The target is a bifunctional deaminase-reductase domain-containing protein.

Target sequence: MSNKVVLYIAMSLDGYIARKDGSVDWLFDVEGDGGDNGYAAFYQTIGTVVMGRTTYEDVLKLSEDFPYADRPTYVLSRSEQPPAPHVQFTTEPVESLIPHLQQASDADVWIVGGGQVVQAVMEKRLLHEIEVAIIPKILGEGIPLFPEGIVPSNLKMMGTQTLGQIISIRYQVQI

Starting binder sequence: SQLEALQRLVERRRARALRKIADSPDAPELAARLERIVEQARRALPILRGGPLSPLLEWFESELQELREEAAR

This is the structural model for those sequences.
Amino acid sequence: MSNKVVLYIAMSLDGYIARKDGSVDWLFDVEGDGGDNGYAAFYQTIGTVVMGRTTYEDVLKLSEDFPYADRPTYVLSRSEQPPAPHVQFTTEPVESLIPHLQQASDADVWIVGGGQVVQAVMEKRLLHEIEVAIIPKILGEGIPLFPEGIVPSNLKMMGTQTLGQIISIRYQVQI
Amino acid sequence: SQLEALQRLVERRRARALRKIADSPDAPELAARLERIVEQARRALPILRGGPLSPLLEWFESELQELREEAAR
């Protein structure tokens, strides 16, 4: 029973995480459960947080509190970075880093983003579980969660949760 | 919780914006616009999960900046 490497994300019914320009204005009128839509319960399953450099910089720029200060946090960077509070920078490729973190973590490993990190993890078949919120919108175009050419995978449904107008589905990735 | 940290950011920015518009002759209208902007952010944050945080927060900051500029006219 090893720790899982997990993705936790929302997408439109037709598979997009954002409009082409990156905007998420389509979320502004969506009815959830009136609370945190299951976030706290999800976060309690996480022992280690992983993100790309751009996501880290966005979090720092727009947040006075580092939101993952209570978990080991790794930031992927192509170049060495000076030490910073709450995080460990690494230039290690995902296919080396993620199995190591999976072994070392006290619980599941959460791949926060950005999109390049998520794609790399999926392409290397390092992703074990996807928890996806299906938003009741058809966008018609946008930034896809699963771009054309991604490695095909079979999924096993492990559970669902209704959050107002949102259906959250937890899938195990079969490989 | 990380969501709580982001929610606190939204509340701090709301409070700052209210102070900036307080002396405007249009303060009631500007406050109503501010509350709509804040409500949109409050709805999106618990849904976004690991999605693109930066565009959401850039939208929020841009809306607040436009509101402050209008208050200064």

Every structure and every effect described here comes from computational prediction, not from measurement.

Mutating the binder with L48W and R49V is expected to weaken binding greatly. Binder L48 rests against target V24, while R49 lies along target Y8, I9 and A133 and hydrogen-bonds to S168 and the E131 backbone. The mutant cannot be placed reliably on the target. Valine cannot make arginine's side-chain hydrogen bonds, and tryptophan may be too large, but either could be responsible.

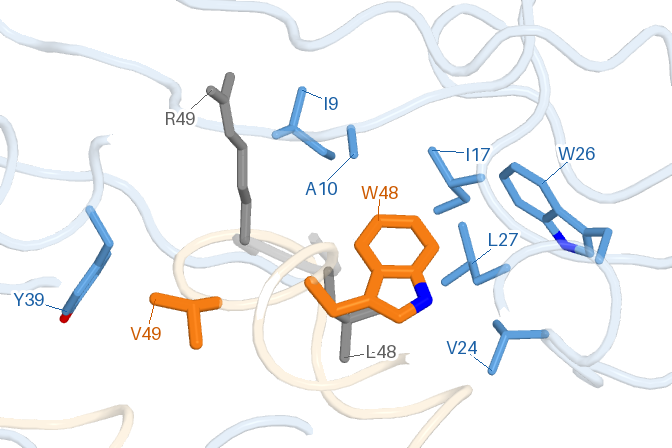
Binder R49V and L48W near target I9, A10, V24 and L27, with old side chains gray, new ones orange and target residues blue. Only one of the repeated predictions is pictured each time, with dashes for its possible hydrogen bonds; the text goes by what most predictions agree on, which may be fewer bonds.

For Q2F with A44R, the model predicts severely impaired binding. In the starting design, still the running best, Q2 touches target Y39, P67 and Y68, and A44 sits against target F28. No dependable bound structure emerges for the mutant. Both mutations add bulk at existing contacts, so crowding is a plausible cause.

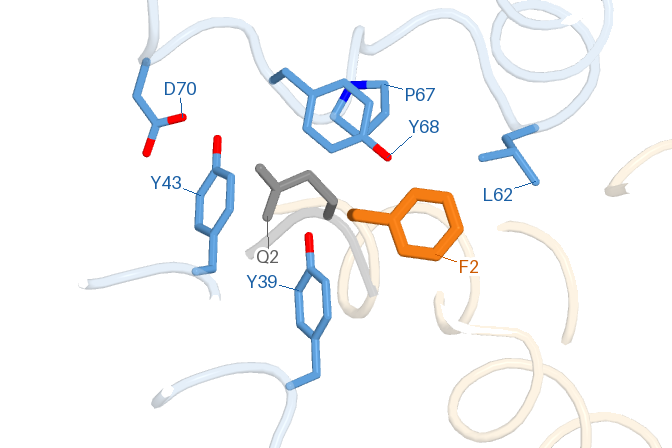
Binder Q2F with target Y39, Y43, P67 and Y68.

With P52H and P55H, the binder ends up binding far worse in the prediction. Its loop residue P52 meets target V24, and P55, early in helix 3, meets target G22. With histidines here, the binding position becomes uncertain. Proline restricts the backbone and offers a compact nonpolar surface, and either property may be missed.

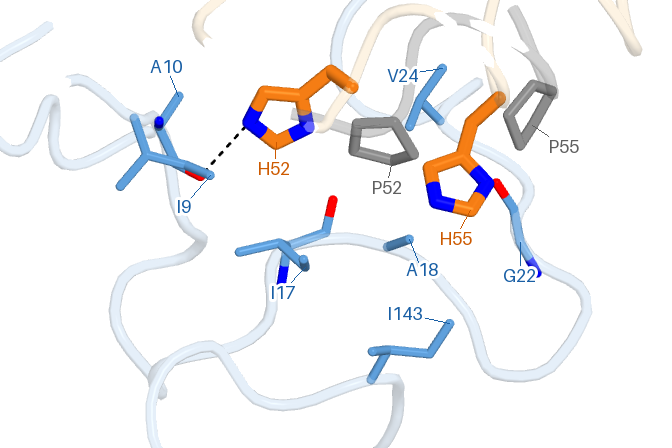
Binder P52H and P55H with target I17, A18, G22 and V24.

Predicted affinity for the R8Y, A44V mutant goes down. Binder R8 loses its salt bridge to target D65, and the tyrosine finds no lasting partner. V44 keeps target F28 and adds L27, and binder R43 reaches target D29, but binder L56 loses F28. The new contacts apparently do not repay the losses.

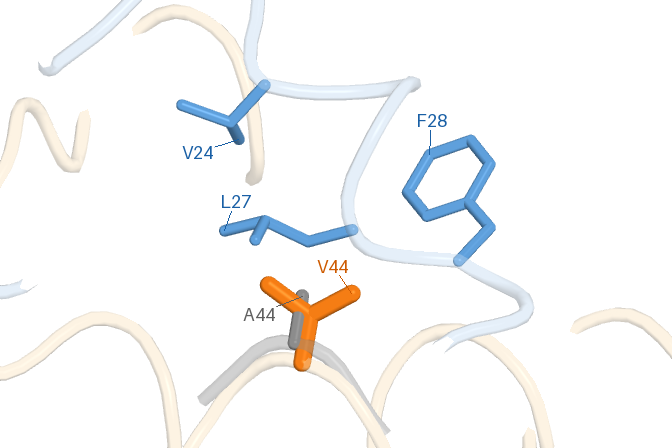
Binder A44V with target V24, L27 and F28.

L3K together with P52Y is expected to weaken binding sharply. Binder L3 normally lies against target D36 and Y39, and P52 against target V24, but the mutant has no trustworthy placement. This is another large loss involving a bigger ring at position 52, which suggests limited room, although each case includes a second mutation.

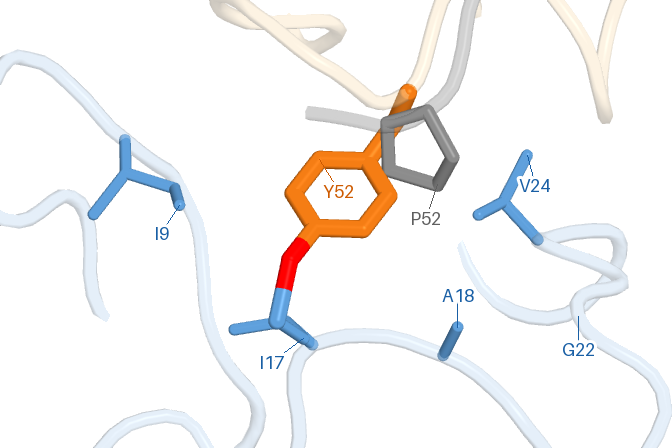
Binder P52Y with target I17, A18, G22 and V24.

The model's output for P46G is improved binding. This helix 2 position gives up its contact with target D36 but keeps its backbone hydrogen bond to N37. Binder R43 now touches target D29 and hydrogen-bonds to the backbones of F28 and V30, while binder R49 loses its bond to target E131. Removing the rigid ring may let the helix settle more favorably. This mutant becomes the running best.

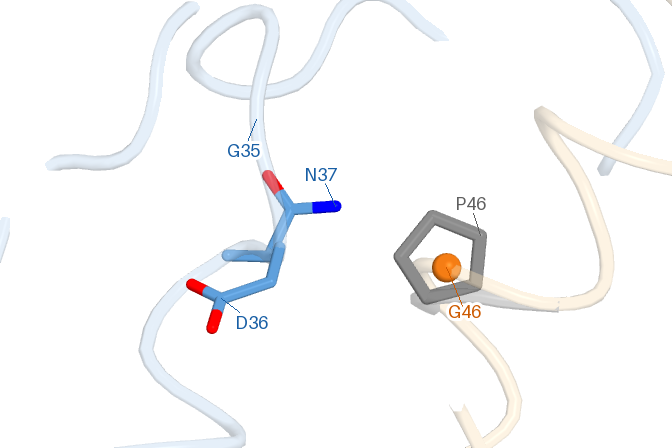
Binder P46G with target G35, D36 and N37.

As for Q2P with L9M, the modelled binder ends up binding better. In the running best, Q2 touches target P67 and Y68 and hydrogen-bonds to the latter. Proline trades that bond for contact with target Y39 and Y43. M9 retains leucine's contact with target L62 and extends to S63. Binder A5 also gains target P67, while P52 loses target A18. Proline suits both the start of a helix and aromatic neighbors, but the credit cannot be divided, and both mutations are carried forward.

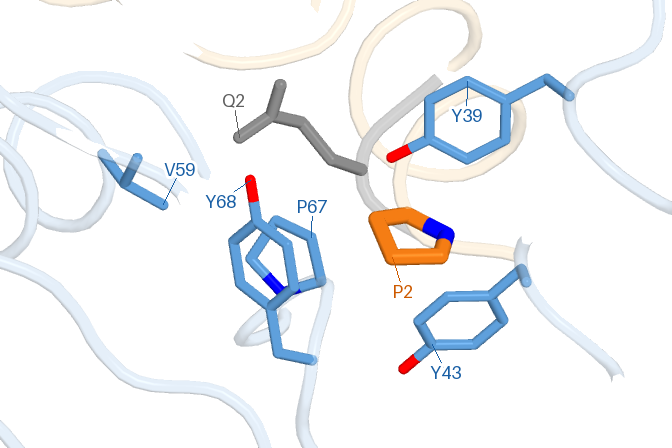
Binder Q2P with target Y39, Y43, P67 and Y68.

Predicted affinity falls for the Q40N, G51E mutant. Binder position 40 touches target F28 either way. In the binder's loop, E51 keeps glycine's backbone hydrogen bond to target V112 and adds contact with I9, I17 and G114, but neighboring G50 loses its backbone bond to target Y8. Binder R16 gains a salt bridge to target E64, and R49 a bond to the target N37 backbone. A charge beside isoleucines, or a displaced loop, may outweigh these gains.

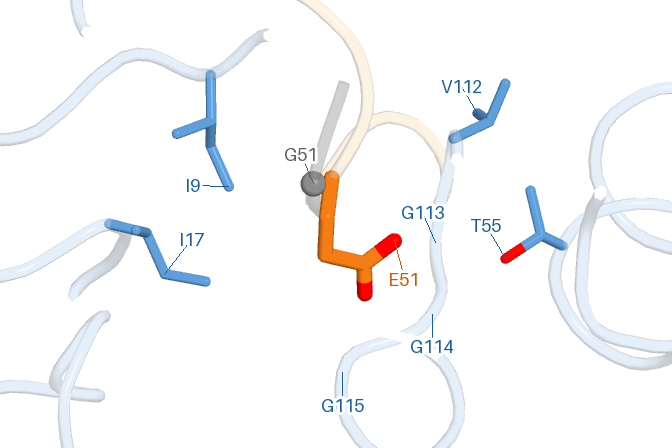
Binder G51E with target I9, I17, V112 and G114.

G50F on its own is expected to weaken binding. Phenylalanine reaches target W110, and binder P52 regains target A18, but the backbone hydrogen bond between G50 and target Y8 disappears. Glycine probably lets the loop approach this strand in a way that a large side chain prevents.

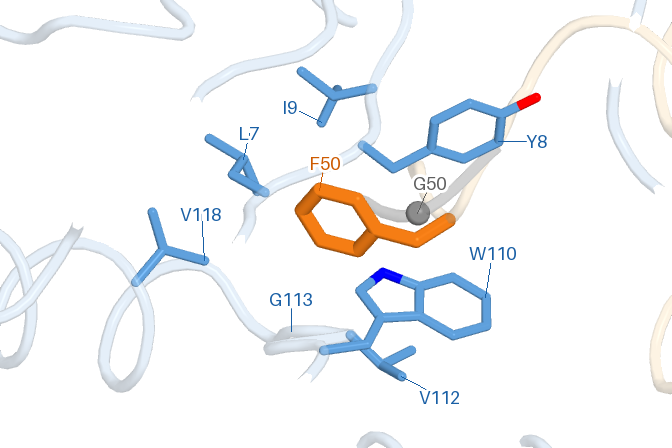
Binder G50F with target Y8, W110 and V112.

For L6E with E61L, the model indicates impaired binding. Binder L6 touches target P67 and binder E61 touches target L62, yet neither replacement holds a consistent contact. Glutamate is probably a poor partner for the nonpolar proline ring. At binder position 61, simply making the side chain hydrophobic does not secure contact with a nearby leucine.

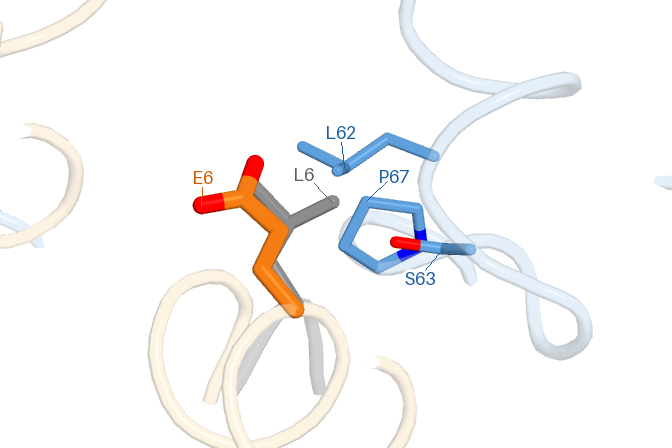
Binder L6E with target L62, S63 and P67.

With Q40N and E58R, the binder ends up with better predicted binding. Binder E58 sits close to target D58, a pairing of like charges that arginine turns into a salt bridge. N40 keeps its contact with target F28. Elsewhere, binder R13 engages target L62 and the K61 backbone, and binder P52 reaches target I17. Relief of repulsion is the likeliest explanation, although neither mutation is tested alone. Both join the running best.

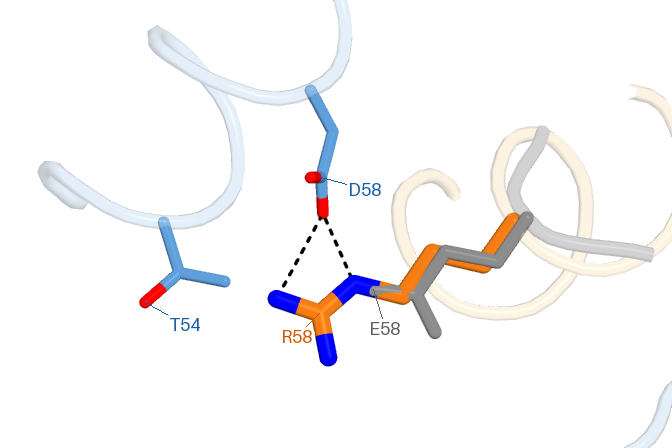
Binder E58R with target T54 and D58.

Predicted affinity drops steeply when G50F is made in this updated running best. The ring touches target Y39 and W110, but the backbone bond to target Y8 is again lost. This time binder G51 also loses its bond to target V112, while binder S1 and L48 part from target Y39 and L27, respectively. Aromatic contact seems a poor exchange for the loop's backbone pairing.

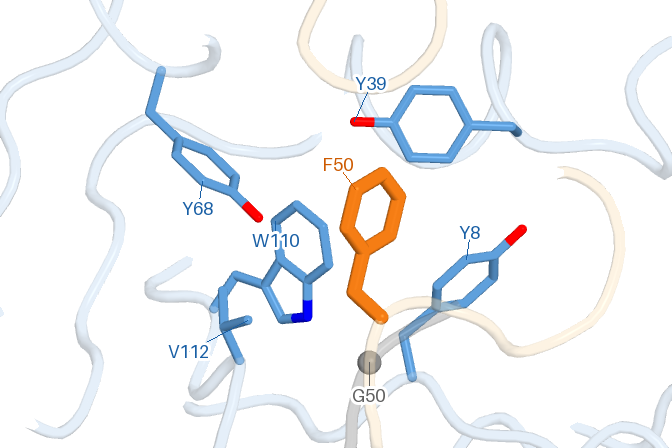
Binder G50F with target Y8, Y39, W110 and V112.

R43M combined with R49H is expected to weaken binding greatly. Binder R43 hydrogen-bonds to the backbones of target F28 and V30, whereas methionine only grazes that region. H49 stays against target Y8, I9 and A133 and adds N37, but exchanges arginine's hydrogen bond to S168 for one to Y8. Binder G51 also loses its bond to target V112, among other shifts. The arginines' reach and hydrogen bonding may both matter.

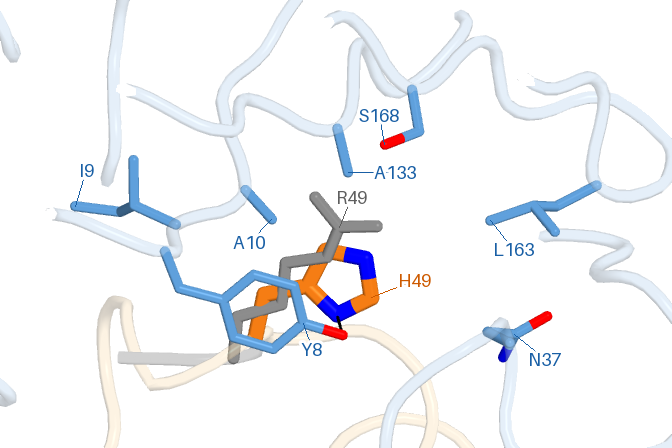
Binder R49H with target Y8, I9, N37, A133 and S168.

The model's output for G51Y with S54Y is impaired binding. Y51 preserves the backbone bond to target V112 and spreads across target I9, I17 and G113 to G115. Y54 still touches target D58 but lacks serine's hydrogen bonds to that residue and the target T55 backbone. Several hydrophobic contacts appear elsewhere, while binder R13 loses its bond to target K61. As with G51E, extra contact at binder position 51 comes with no predicted benefit.

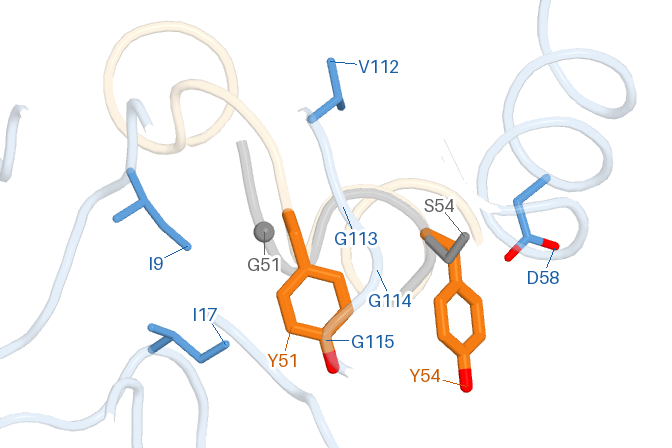
Binder G51Y and S54Y with target I9, I17, D58, V112 and G114.

As for R13W with R58H, the binder is predicted to bind about as well as before. W13 still touches target L62, and its hydrogen bond moves from the target K61 backbone to that of L62. Binder H58 replaces the salt bridge to target D58 with a hydrogen bond. Avoiding repulsion may therefore matter more here than supplying a positive charge. The running best is unchanged.

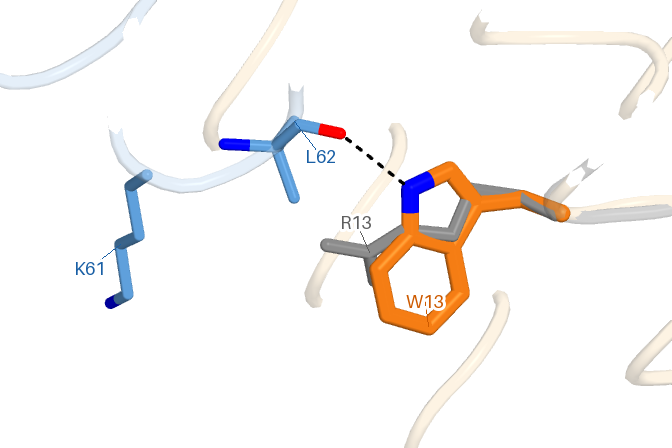
Binder R13W with target K61 and L62.

Predicted affinity for the S54G mutant stays about the same, and the mutation is not kept. Glycine gives up serine's hydrogen bonds to target T55 and D58 and has little contact left, while binder R43 gains side-chain contact with target V30. Those bonds seem dispensable, so the loss with G51Y and S54Y more likely reflects added bulk at one or both positions.

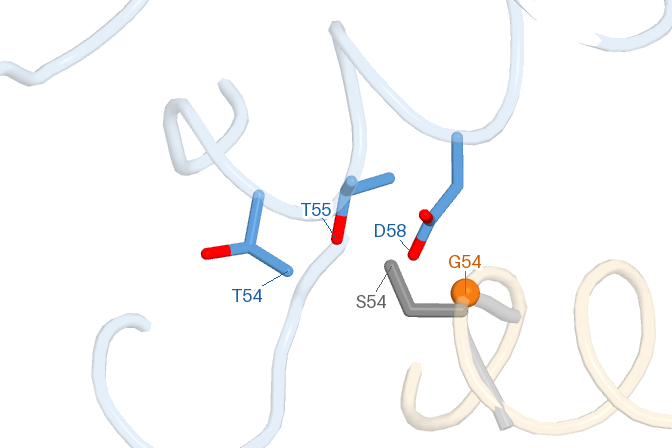
Binder S54G with target T54, T55 and D58.

The best design overall carries Q2P, L9M, Q40N, P46G and E58R. It is predicted to bind far better than the starting design, with a confidently modelled interface.

Final binder sequence: SPLEALQRMVERRRARALRKIADSPDAPELAARLERIVENARRALGILRGGPLSPLLRWFESELQELREEAAR

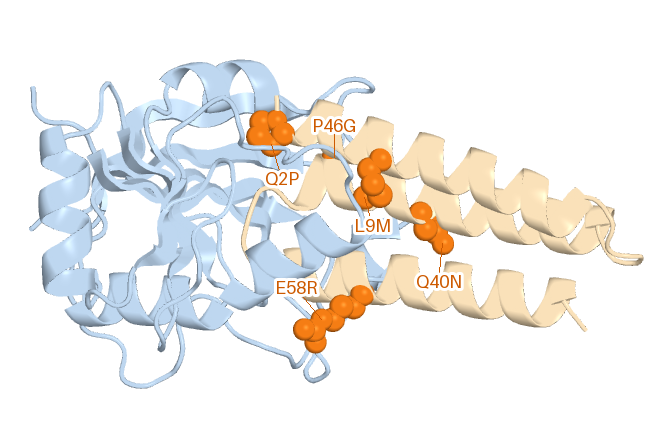
The final complex, with the target pale blue, the binder pale orange and side chains that differ from the start as orange spheres.

The predictions favor a binder whose loop after helix 2 fits closely against the target's backbone. Glycines at binder positions 50 and 51 pair with target Y8 and V112, and P52 supplies a compact surface against target I17, A18 and V24. Beside them, binder R49 reaches target S168, while I47 and L48 provide nonpolar contact with target V30, I135, I166 and L27. In helix 2, the favored residues are glycine at 46 and arginine at 43, where it can bond to the backbones of target F28 and V30.

In helix 1, the predictions favor nonpolar side chains at binder positions 2, 3, 6 and 9, facing target Y39, Y43, L62, P67 and Y68. Binder position 58 does best with a positive or neutral polar partner for target D58, while positions 13 and 54 appear to tolerate some change. They disfavor a negative charge facing target D58, replacing R43 and R49 together, and bulky side chains at binder positions 50 to 52, even when these add contacts. The evidence is most direct for glycine at 46 and 50, since most other preferences rest on paired mutations or modelled contacts alone.